Client: The target is a CdiI immunity protein domain-containing protein, or possibly one domain of it, and the binder is a 121-residue nanobody.

Target sequence: MGFEGAVWRLMRQEELLGEIVIDEADFPWLNGRFVPTPTFSEVKPWFDASLALMEAEEYEQFDHAYERIADTLSLVAPSGPVAEFLLHISDDRAWFRWSDEPFGDG

Starting binder: QVQLVESGGGVVQPGRSLRLSCAASGFIAGFVLLGWYRQAPGKQRELVARILSYINKTNYADSVKGRFTISRDNSKNTMYLQMNSLKPEDTAVYYCAATDSIRYISAPKYWGQGTQVTVSS

Predicted starting complex, target first:
Amino acid sequence: MGFEGAVWRLMRQEELLGEIVIDEADFPWLNGRFVPTPTFSEVKPWFDASLALMEAEEYEQFDHAYERIADTLSLVAPSGPVAEFLLHISDDRAWFRWSDEPFGDG
Amino acid sequence: QVQLVESGGGVVQPGRSLRLSCAASGFIAGFVLLGWYRQAPGKQRELVARILSYINKTNYADSVKGRFTISRDNSKNTMYLQMNSLKPEDTAVYYCAATDSIRYISAPKYWGQGTQVTVSS
């Protein structure tokens, strides 16, 4: 089973914004309970906005809004930072997919 | 490098069907977006159909709903567009498109060269 119980970390540089305790794997997605730090409140609006755009099926606007998350934050597996991630956080849940290497890089 | 090659275009009469194929050099199961776009003379390229695989959604342009079906066969590394009940307004160059970037879900990164579809009476 490799993933269940693992703790992934959402970081802004060296600052912890929250932990994700994995409780379900539906490859390529991992799902878990999100445990925020108080600092997460500074970036929560970014996640709320991007999820709202996804739910509204505004995918072009989603890509633009998600750039802030992707460019500013890091997702750290137990084995280290991942190269790319698509992460949603709502209430106490997080679900994401990731890559250890950029897709389509030649 | 990912390469996409379209095939199946041609000249057909209104009301007929065509099936377009898009052969990929990469593993298409890893793509988050697979889609067909088209460009008619003098018009901007527009979305026809796409699969957003990571959210399990399929989108169609209103003008093709009920007539066109996008699909994929991961074992053959191929995407398809079944085009039924073709109309002269469907005349265009059709492009397959894809991205494997997990953070950009609506903007294709890879494009094929295009295949011409002409529907004429």
């Amino acid at each position: 089973m490799g993933f269940e119980g693992a703790v992934w970390r959402l970081m802004r540089q060296e600052e912890l914004l929250g932990e994700i305790v994995i409780d379900e794997a539906d490859f390529p997605w991992l799902n878990g309970r999100f445990v925020p730090t108080p600092t997460f409140s500074e970036v929560k609006p970014w996640f709320d906005a991007s999820l709202a755009l996804m739910e509204a099926e505004e995918y072009e606007q989603f890509d633009h809004a998600y750039e802030r998350i992707a460019d500013t934050l890091s997702l750290v597996a137990p084995s280290g930072p991942v190269a790319e991630f698509l992460l949603h956080i709502s209430d106490d849940r997080a679900w994401f997919r990731w890559s250890d290497e950029p897709f389509g890089d030649g | 490098q990912v390469q996409l090659v379209e095939s199946g275009g041609g000249v057909v009469q209104p009301g007929r069907s065509l099936r377009l194929s898009c052969a990929a050099s990469g593993f298409i199961a890893g793509f988050v977006l697979l889609g067909w776009y088209r460009q008619a003379p003098g018009k901007q390229r527009e979305l026809v159909a796409r699969i957003l695989s990571y959210i399990n959604k399929t989108n169609y342009a209103d003008s093709v709903k009920g007539r066109f079906t996008i699909s994929r066969d991961n074992s053959k590394n191929t995407m398809y567009l079944q085009m039924n009940s073709l109309k002269p307004e469907d005349t265009a160059v059709y492009y397959c498109a894809a991205t494997d970037s997990i953070r950009y879900i609506s903007a294709p990164k890879y494009w094929g060269q295009g295949t011409q579809v002409t529907v004429s009476s």

What is the site like?

Consultant: On the target, a helical stretch carries M54, Y59 and F62 among the acidic E60, D63, E67 and D71. Strands contribute W29, E84, F85, L86, W95, R97 and W98, and loops add F27 and F103. Numbering is sequential along each chain, with no antibody scheme. All structures and binding effects here are computed predictions, not laboratory measurements.

Each step is compared with the baseline, the best design so far. Initially that is the starting binder, which cannot be placed reliably on the target.

Client: Is the binder likely to gain or lose affinity with D to L at position 100 and S to K at position 106?

Consultant: It is predicted to lose affinity. These CDR3 substitutions remove an acid and add a base, which might seem suited to an acidic site. Neither design has a dependable pose, however, so contacts cannot explain the loss.

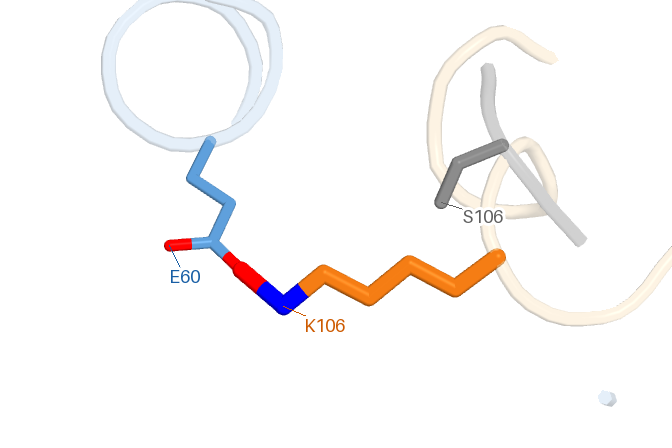
S to K at position 106 near target E60, with the old binder laid onto the new pose, the old side chain gray, the new one orange and target residues blue. Dashes in these pictures mark polar contacts in a single prediction; the text goes by what most predictions agree on, which may be fewer bonds.

Client: Does S to D at position 101 improve recognition of the target?

Consultant: No, predicted recognition worsens. Extra negative charge in CDR3 may be unwelcome near so many target acids, but that is conjecture while the binder's placement remains uncertain.

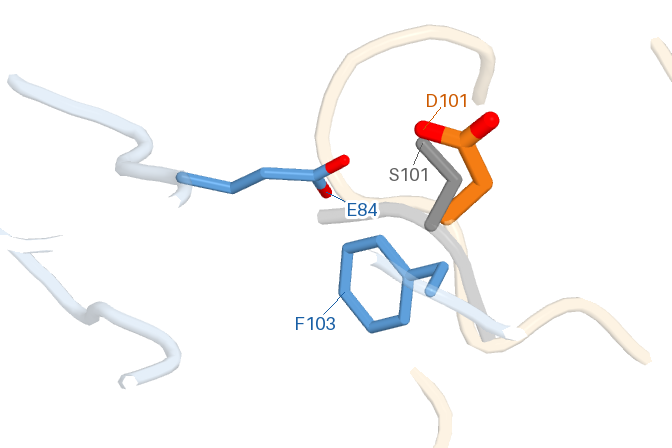
S to D at position 101, with target E84 and F103.

Client: Should I to M at position 102 with Y to R at position 104 bind worse than the baseline?

Consultant: No, it is expected to bind about the same, so the baseline stays. This variant does have a defined pose. In CDR3, M102 rests against target F85, L86, R97 and W98, while R104 forms a salt bridge with target E67. Both pairings make chemical sense, yet together they bring no clear advantage.

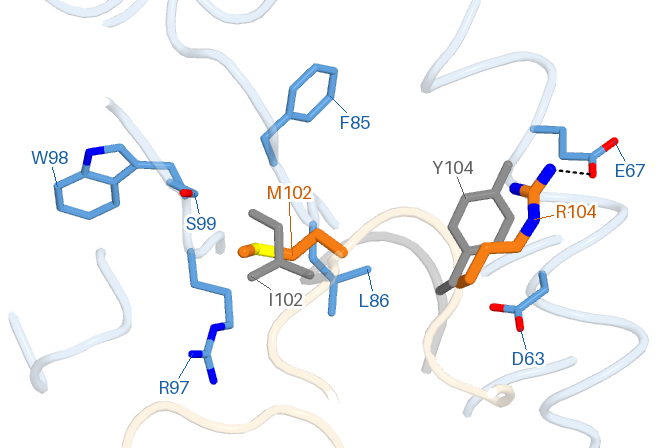
I to M at position 102 and Y to R at position 104, with target E67, F85, L86, R97 and W98.

Client: What happens to binding with S to N at position 106 and K to H at position 109?

Consultant: It is predicted to weaken. CDR3 trades a small hydroxyl for a larger amide, and a positive charge for a mostly neutral ring. There is no trustworthy pose before or after, and neither substitution can be singled out.

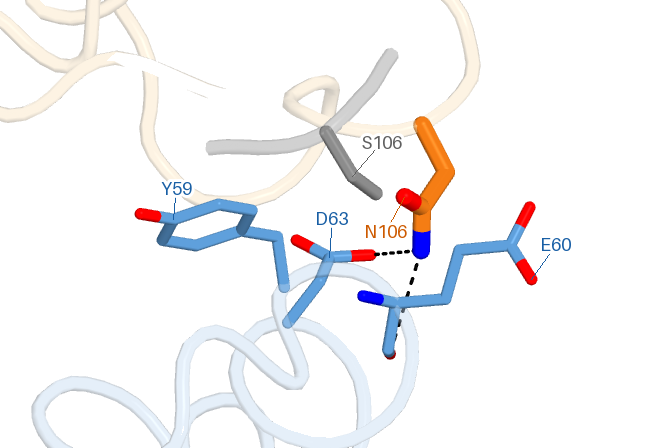
S to N at position 106 near target Y59, E60 and D63, with the old binder laid onto the new pose.

Client: Would you expect a gain or loss of affinity from I to V at position 55 with D to I at position 100?

Consultant: A loss is expected. The CDR2 side chain shortens by one carbon, and a CDR3 acid becomes hydrophobic. The binder's position stays unresolved, leaving the cause open.

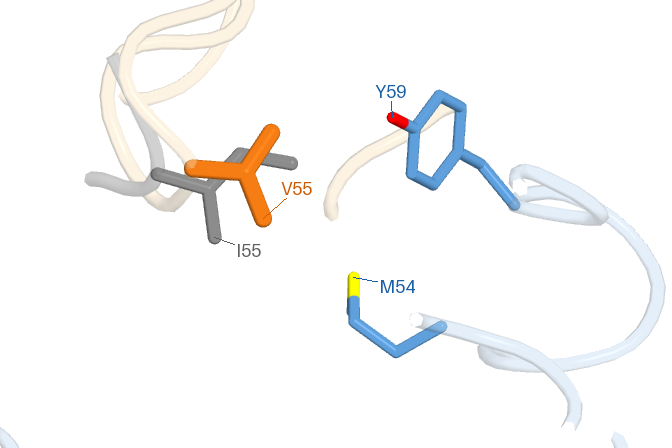
I to V at position 55, with target M54 and Y59.

Client: Does I to Y at position 105 confer better recognition?

Consultant: No, modelled recognition worsens. A bulkier aromatic ring with a polar tip replaces an aliphatic CDR3 side chain. It may fit less well, though there are no reliable contacts to confirm that.

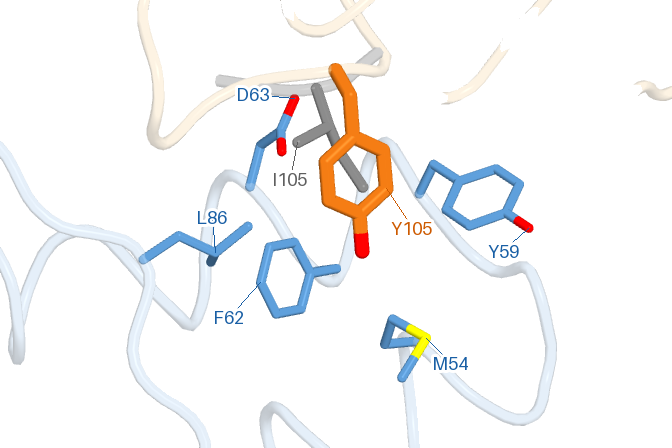
I to Y at position 105, with target M54, Y59, F62, D63 and L86.

Client: Should I to W at position 105 bind worse than the baseline?

Consultant: Yes, it is predicted to bind worse, again without a settled pose. Tyrosine and tryptophan both fall behind isoleucine, which suggests that this position does not reward large rings.

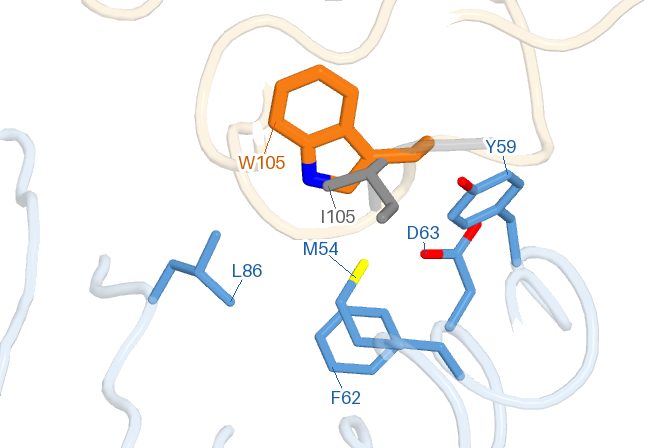
I to W at position 105, with target M54, Y59, F62, D63 and L86.

Client: What happens if we go with I to L at position 102?

Consultant: Predicted binding improves, and this becomes the baseline. The previously unplaced binder now has a defined pose, with its L102 nestled against target E84, F85, L86, R97, W98 and F103. Leucine is the same size as isoleucine but branches farther from the backbone, so shape probably explains the better fit to this largely hydrophobic patch.

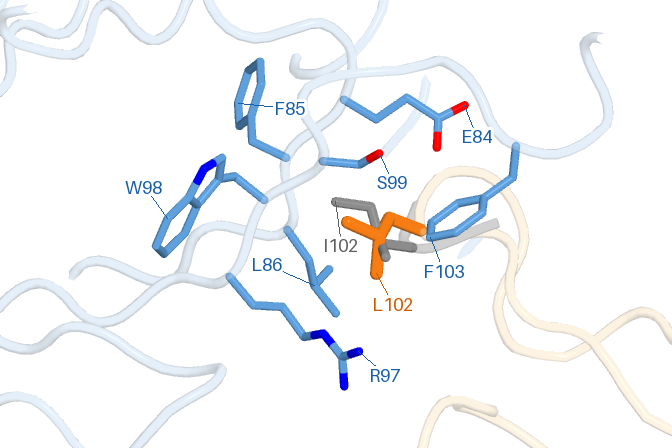
I to L at position 102, with target E84, F85, L86, R97, W98 and F103.

Client: Is S to T at position 53 likely to gain or lose affinity?

Consultant: Likely neither; computed affinity holds. Neither serine nor threonine keeps a consistent target contact at this CDR2 position, so the added methyl group seems to matter little. The baseline is unchanged.

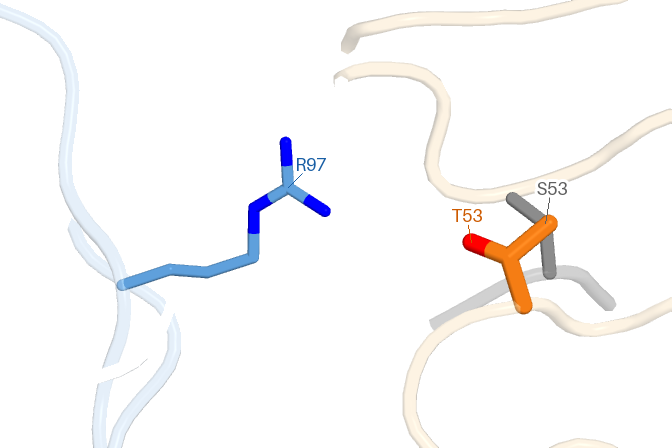
S to T at position 53, with target R97.

Client: Does I to G at position 55 improve recognition?

Consultant: Yes, predicted recognition improves greatly, and G55 joins L102 in the baseline. In CDR2, I55 leans on target Y59, whereas glycine has no lasting contact. Elsewhere, the backbones of binder G30 and F31 gain hydrogen bonds to target R97, and binder L33 now meets target Y59. Binder Y54 leaves target M54 and L86, and binder Y104 leaves target E67.

My inference is that removing the side chain, or freeing the backbone, lets the loops resettle so that CDR1 engages.

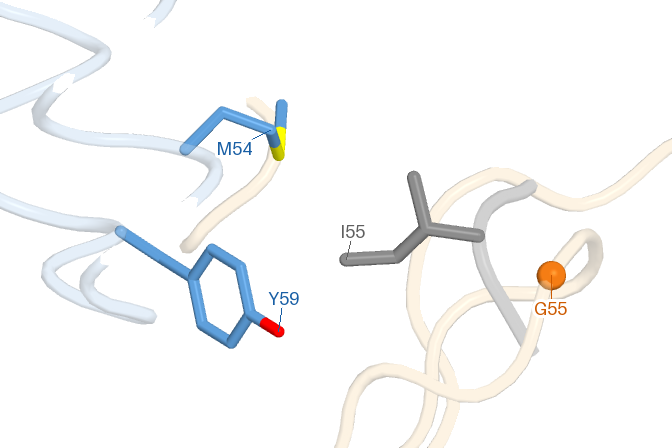
I to G at position 55, with target M54 and Y59.

Client: We are deciding what to keep, so should F to Q at position 31 bind worse than the baseline?

Consultant: Yes, far worse in the prediction. Binder F31 hydrogen-bonds to target R97 through its backbone, which glutamine could also do in principle, yet the variant has no dependable pose. Perhaps the aromatic ring holds CDR1 in the shape that presents that backbone.

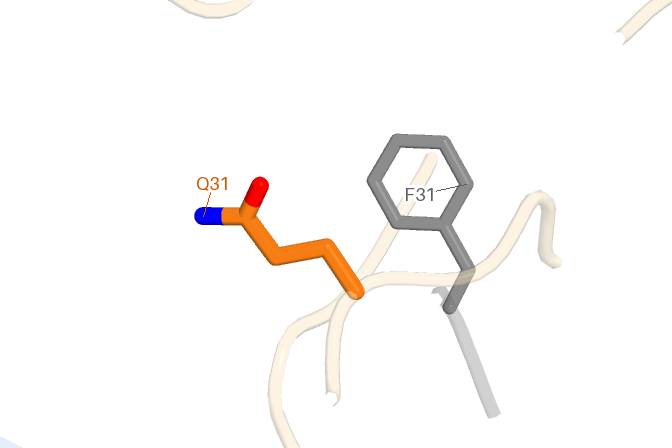
F to Q at position 31, with the variant laid onto the earlier pose and no target residue close enough to draw.

Client: What happens to binding with Y to L at position 54 and D to I at position 100?

Consultant: It is predicted to become much weaker. Binder L54 touches target W29 as tyrosine does, and binder I100 reaches target F103, where aspartate has no regular partner. Binder N59 and Y104 gain hydrogen bonds to target E57 and E67, respectively, while binder K57 and I105 lose their packing against target E57 and Y59. The new contacts evidently do not compensate, but the blame cannot be divided between the substitutions.

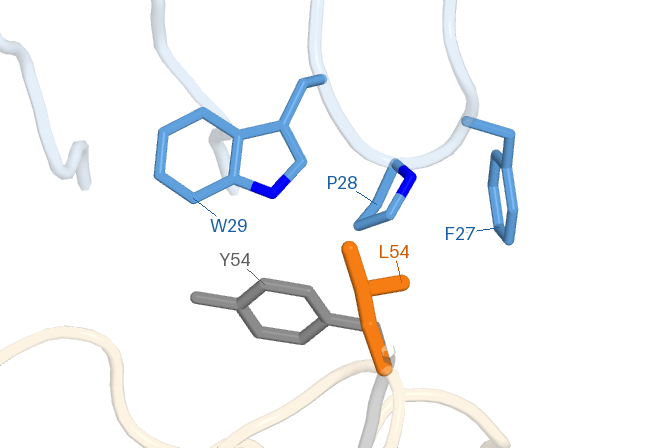
Y to L at position 54 near target F27, P28 and W29, with the old binder laid onto the new pose.

Client: How would you assess affinity for S to T at position 53 with Y to E at position 54?

Consultant: A gain is predicted, and both enter the baseline. Binder E54 retains the packing against target W29 and adds a hydrogen bond to target W95, whose ring NH is a natural partner for a carboxylate. Binder position 53 only grazes target R97 before and after, and a salt bridge from binder K57 to target E55 disappears. Glutamate is the likelier contributor, since threonine alone makes little difference, although that comparison uses an earlier baseline.

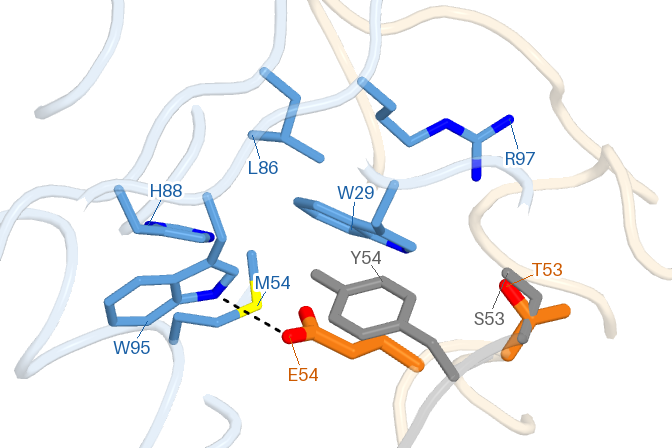
S to T at position 53 and Y to E at position 54, with target W29, W95 and R97.

Client: Does L to I at position 102 improve recognition in this setting?

Consultant: No, modelled recognition worsens sharply. Isoleucine still touches target E84, F85, L86, R97 and W98 and adds S99, but its backbone hydrogen bond goes to R97 instead of E84. Binder G30 and F31 lose their bonds to target R97, and binder L33 loses target Y59. New packing of binder V32 on target R97 and binder R103 on target Y66 does not offset this. Branching beside the backbone may shift CDR3 enough to disturb CDR1.

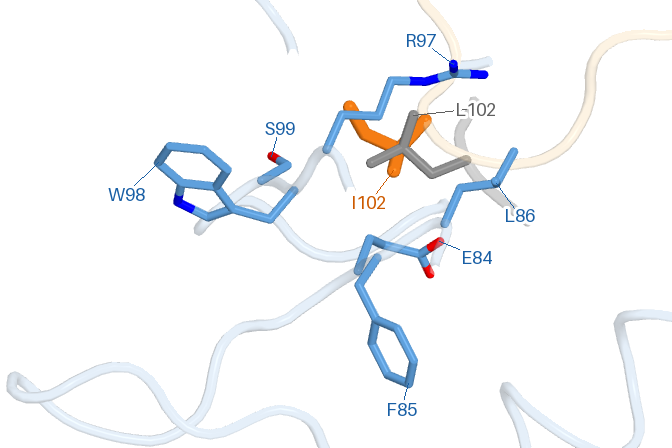
L to I at position 102, with target E84, F85, L86, R97, W98 and S99.

Client: Should I to L at position 105 bind worse than the baseline?

Consultant: Yes, weaker binding is expected. Binder I105 lies against target M54, Y59 and F62. Leucine keeps the backbone hydrogen bond to target D63 but loses Y59, and neighboring binder Y104 loses its contact with D63. Here isoleucine's shape appears to suit the helical surface better, the reverse of the preference at position 102.

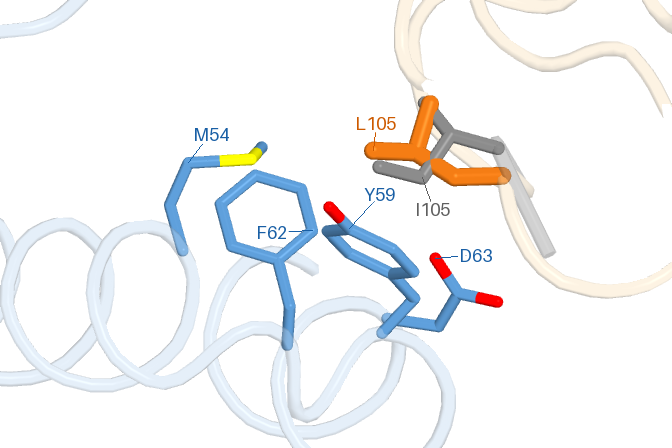
I to L at position 105, with target M54, Y59, F62 and D63.

Client: What happens if we choose L to I at position 33?

Consultant: Predicted binding is roughly unchanged, so leucine stays. Either side chain reaches from CDR1 to target Y59, suggesting that this hydrophobic contact tolerates different branching.

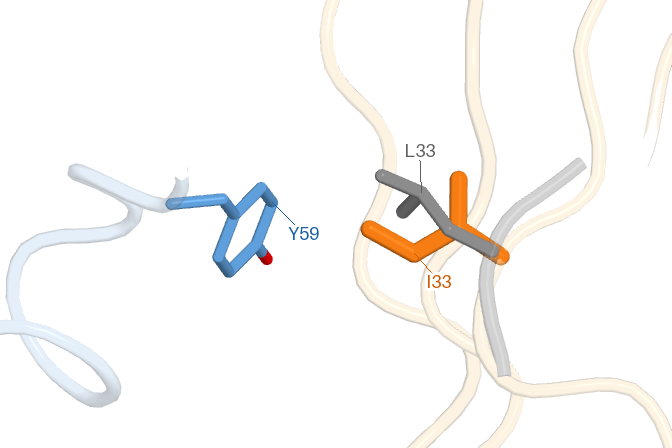
L to I at position 33, with target Y59.

Client: Is affinity likely to rise or fall with L to D at position 33 and Y to F at position 104?

Consultant: It is predicted to fall steeply. In the baseline, binder L33 meets target Y59 and binder Y104 meets target D63, but the variant cannot be placed reliably. Putting a charge at a hydrophobic contact is a plausible cause, though losing the tyrosine hydroxyl may also matter.

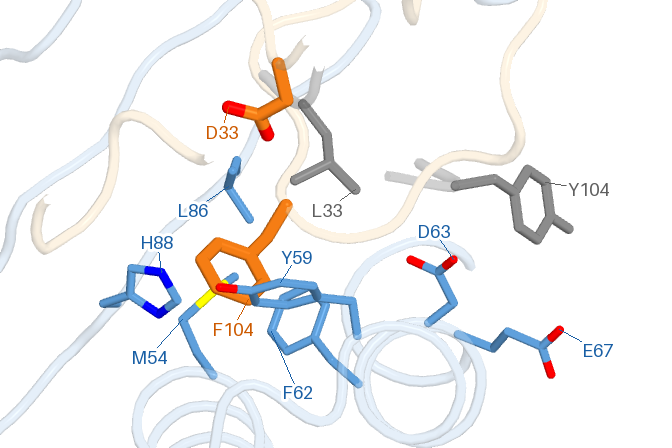
L to D at position 33 and Y to F at position 104 near target Y59, D63 and E67, with the variant laid onto the earlier pose.

Client: Does L to H at position 33 confer better recognition?

Consultant: No, computed recognition worsens. Histidine does not maintain leucine's contact with target Y59, although binder N59 gains a hydrogen bond to target E57. This fits a preference for an aliphatic side chain over a polar one at position 33.

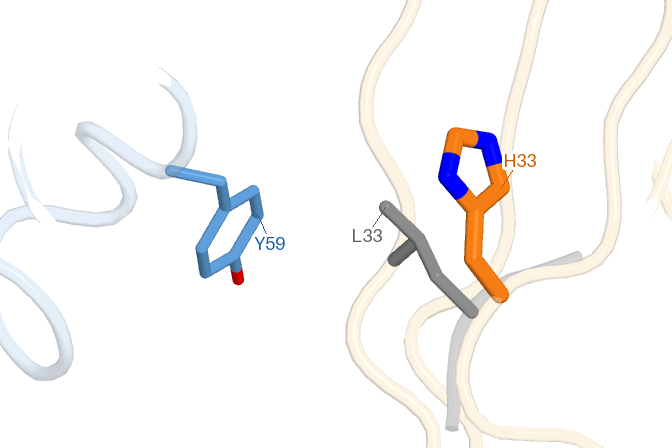
L to H at position 33, with target Y59.

Client: Should G to Y at position 30 bind worse than the baseline?

Consultant: No, it is expected to bind about the same, and glycine stays. Tyrosine preserves this CDR1 position's backbone hydrogen bond to target R97 and adds packing against target F27. There seems to be room for a ring, but no clear benefit.

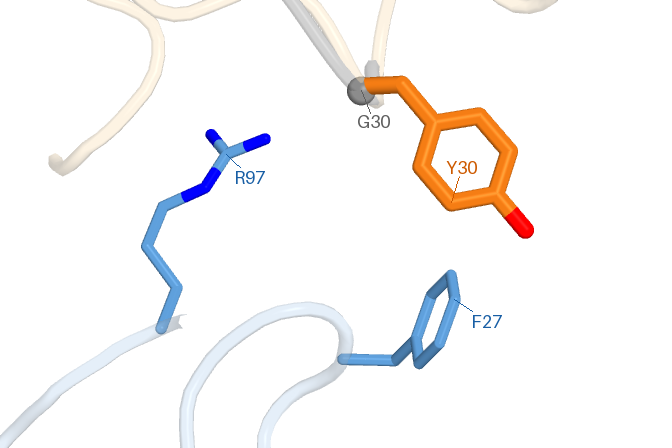
G to Y at position 30, with target F27 and R97.

Client: Which design comes out best overall?

Consultant: The one combining S to T at position 53, Y to E at position 54, I to G at position 55 and I to L at position 102. It is predicted to bind far better than the start, with a confidently modelled interface.

Its sequence is: QVQLVESGGGVVQPGRSLRLSCAASGFIAGFVLLGWYRQAPGKQRELVARILTEGNKTNYADSVKGRFTISRDNSKNTMYLQMNSLKPEDTAVYYCAATDSLRYISAPKYWGQGTQVTVSS

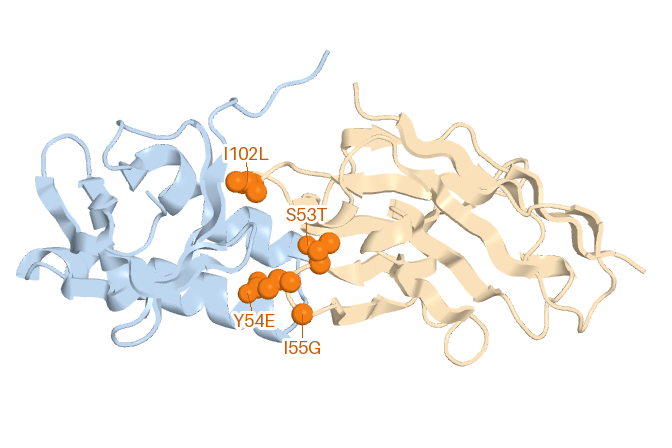
The whole final complex, with the target pale blue, the binder pale orange and side chains that differ from the start as orange spheres.

Client: So what does this target want from a binder?

Consultant: The predictions favor two precisely shaped aliphatic anchors in CDR3. Leucine at 102 sits against target F85, L86, R97 and W98, with a backbone bond to E84. Isoleucine at 105 covers target M54, Y59 and F62, with a backbone bond to D63. Polar partners meet the surrounding acids: binder S106 hydrogen-bonds to target D63, and binder R50 and R103 form salt bridges with target E60 and D71, though no step tests those arginines.

In CDR2, they favor glycine at 55 and glutamate at 54, the latter alongside threonine at 53 and facing target W29 and W95. In CDR1, they favor phenylalanine at 31, backbone bonds from 30 and 31 to target R97, and leucine or isoleucine at 33 against target Y59.

They argue against swapping leucine and isoleucine at either anchor, large rings at 105, glutamine at 31, polar residues at 33 and, on the evidence of the starting binder, aspartate at 101. An added contact alone is a poor guide, because the favored designs keep both anchors and CDR1 engaged together.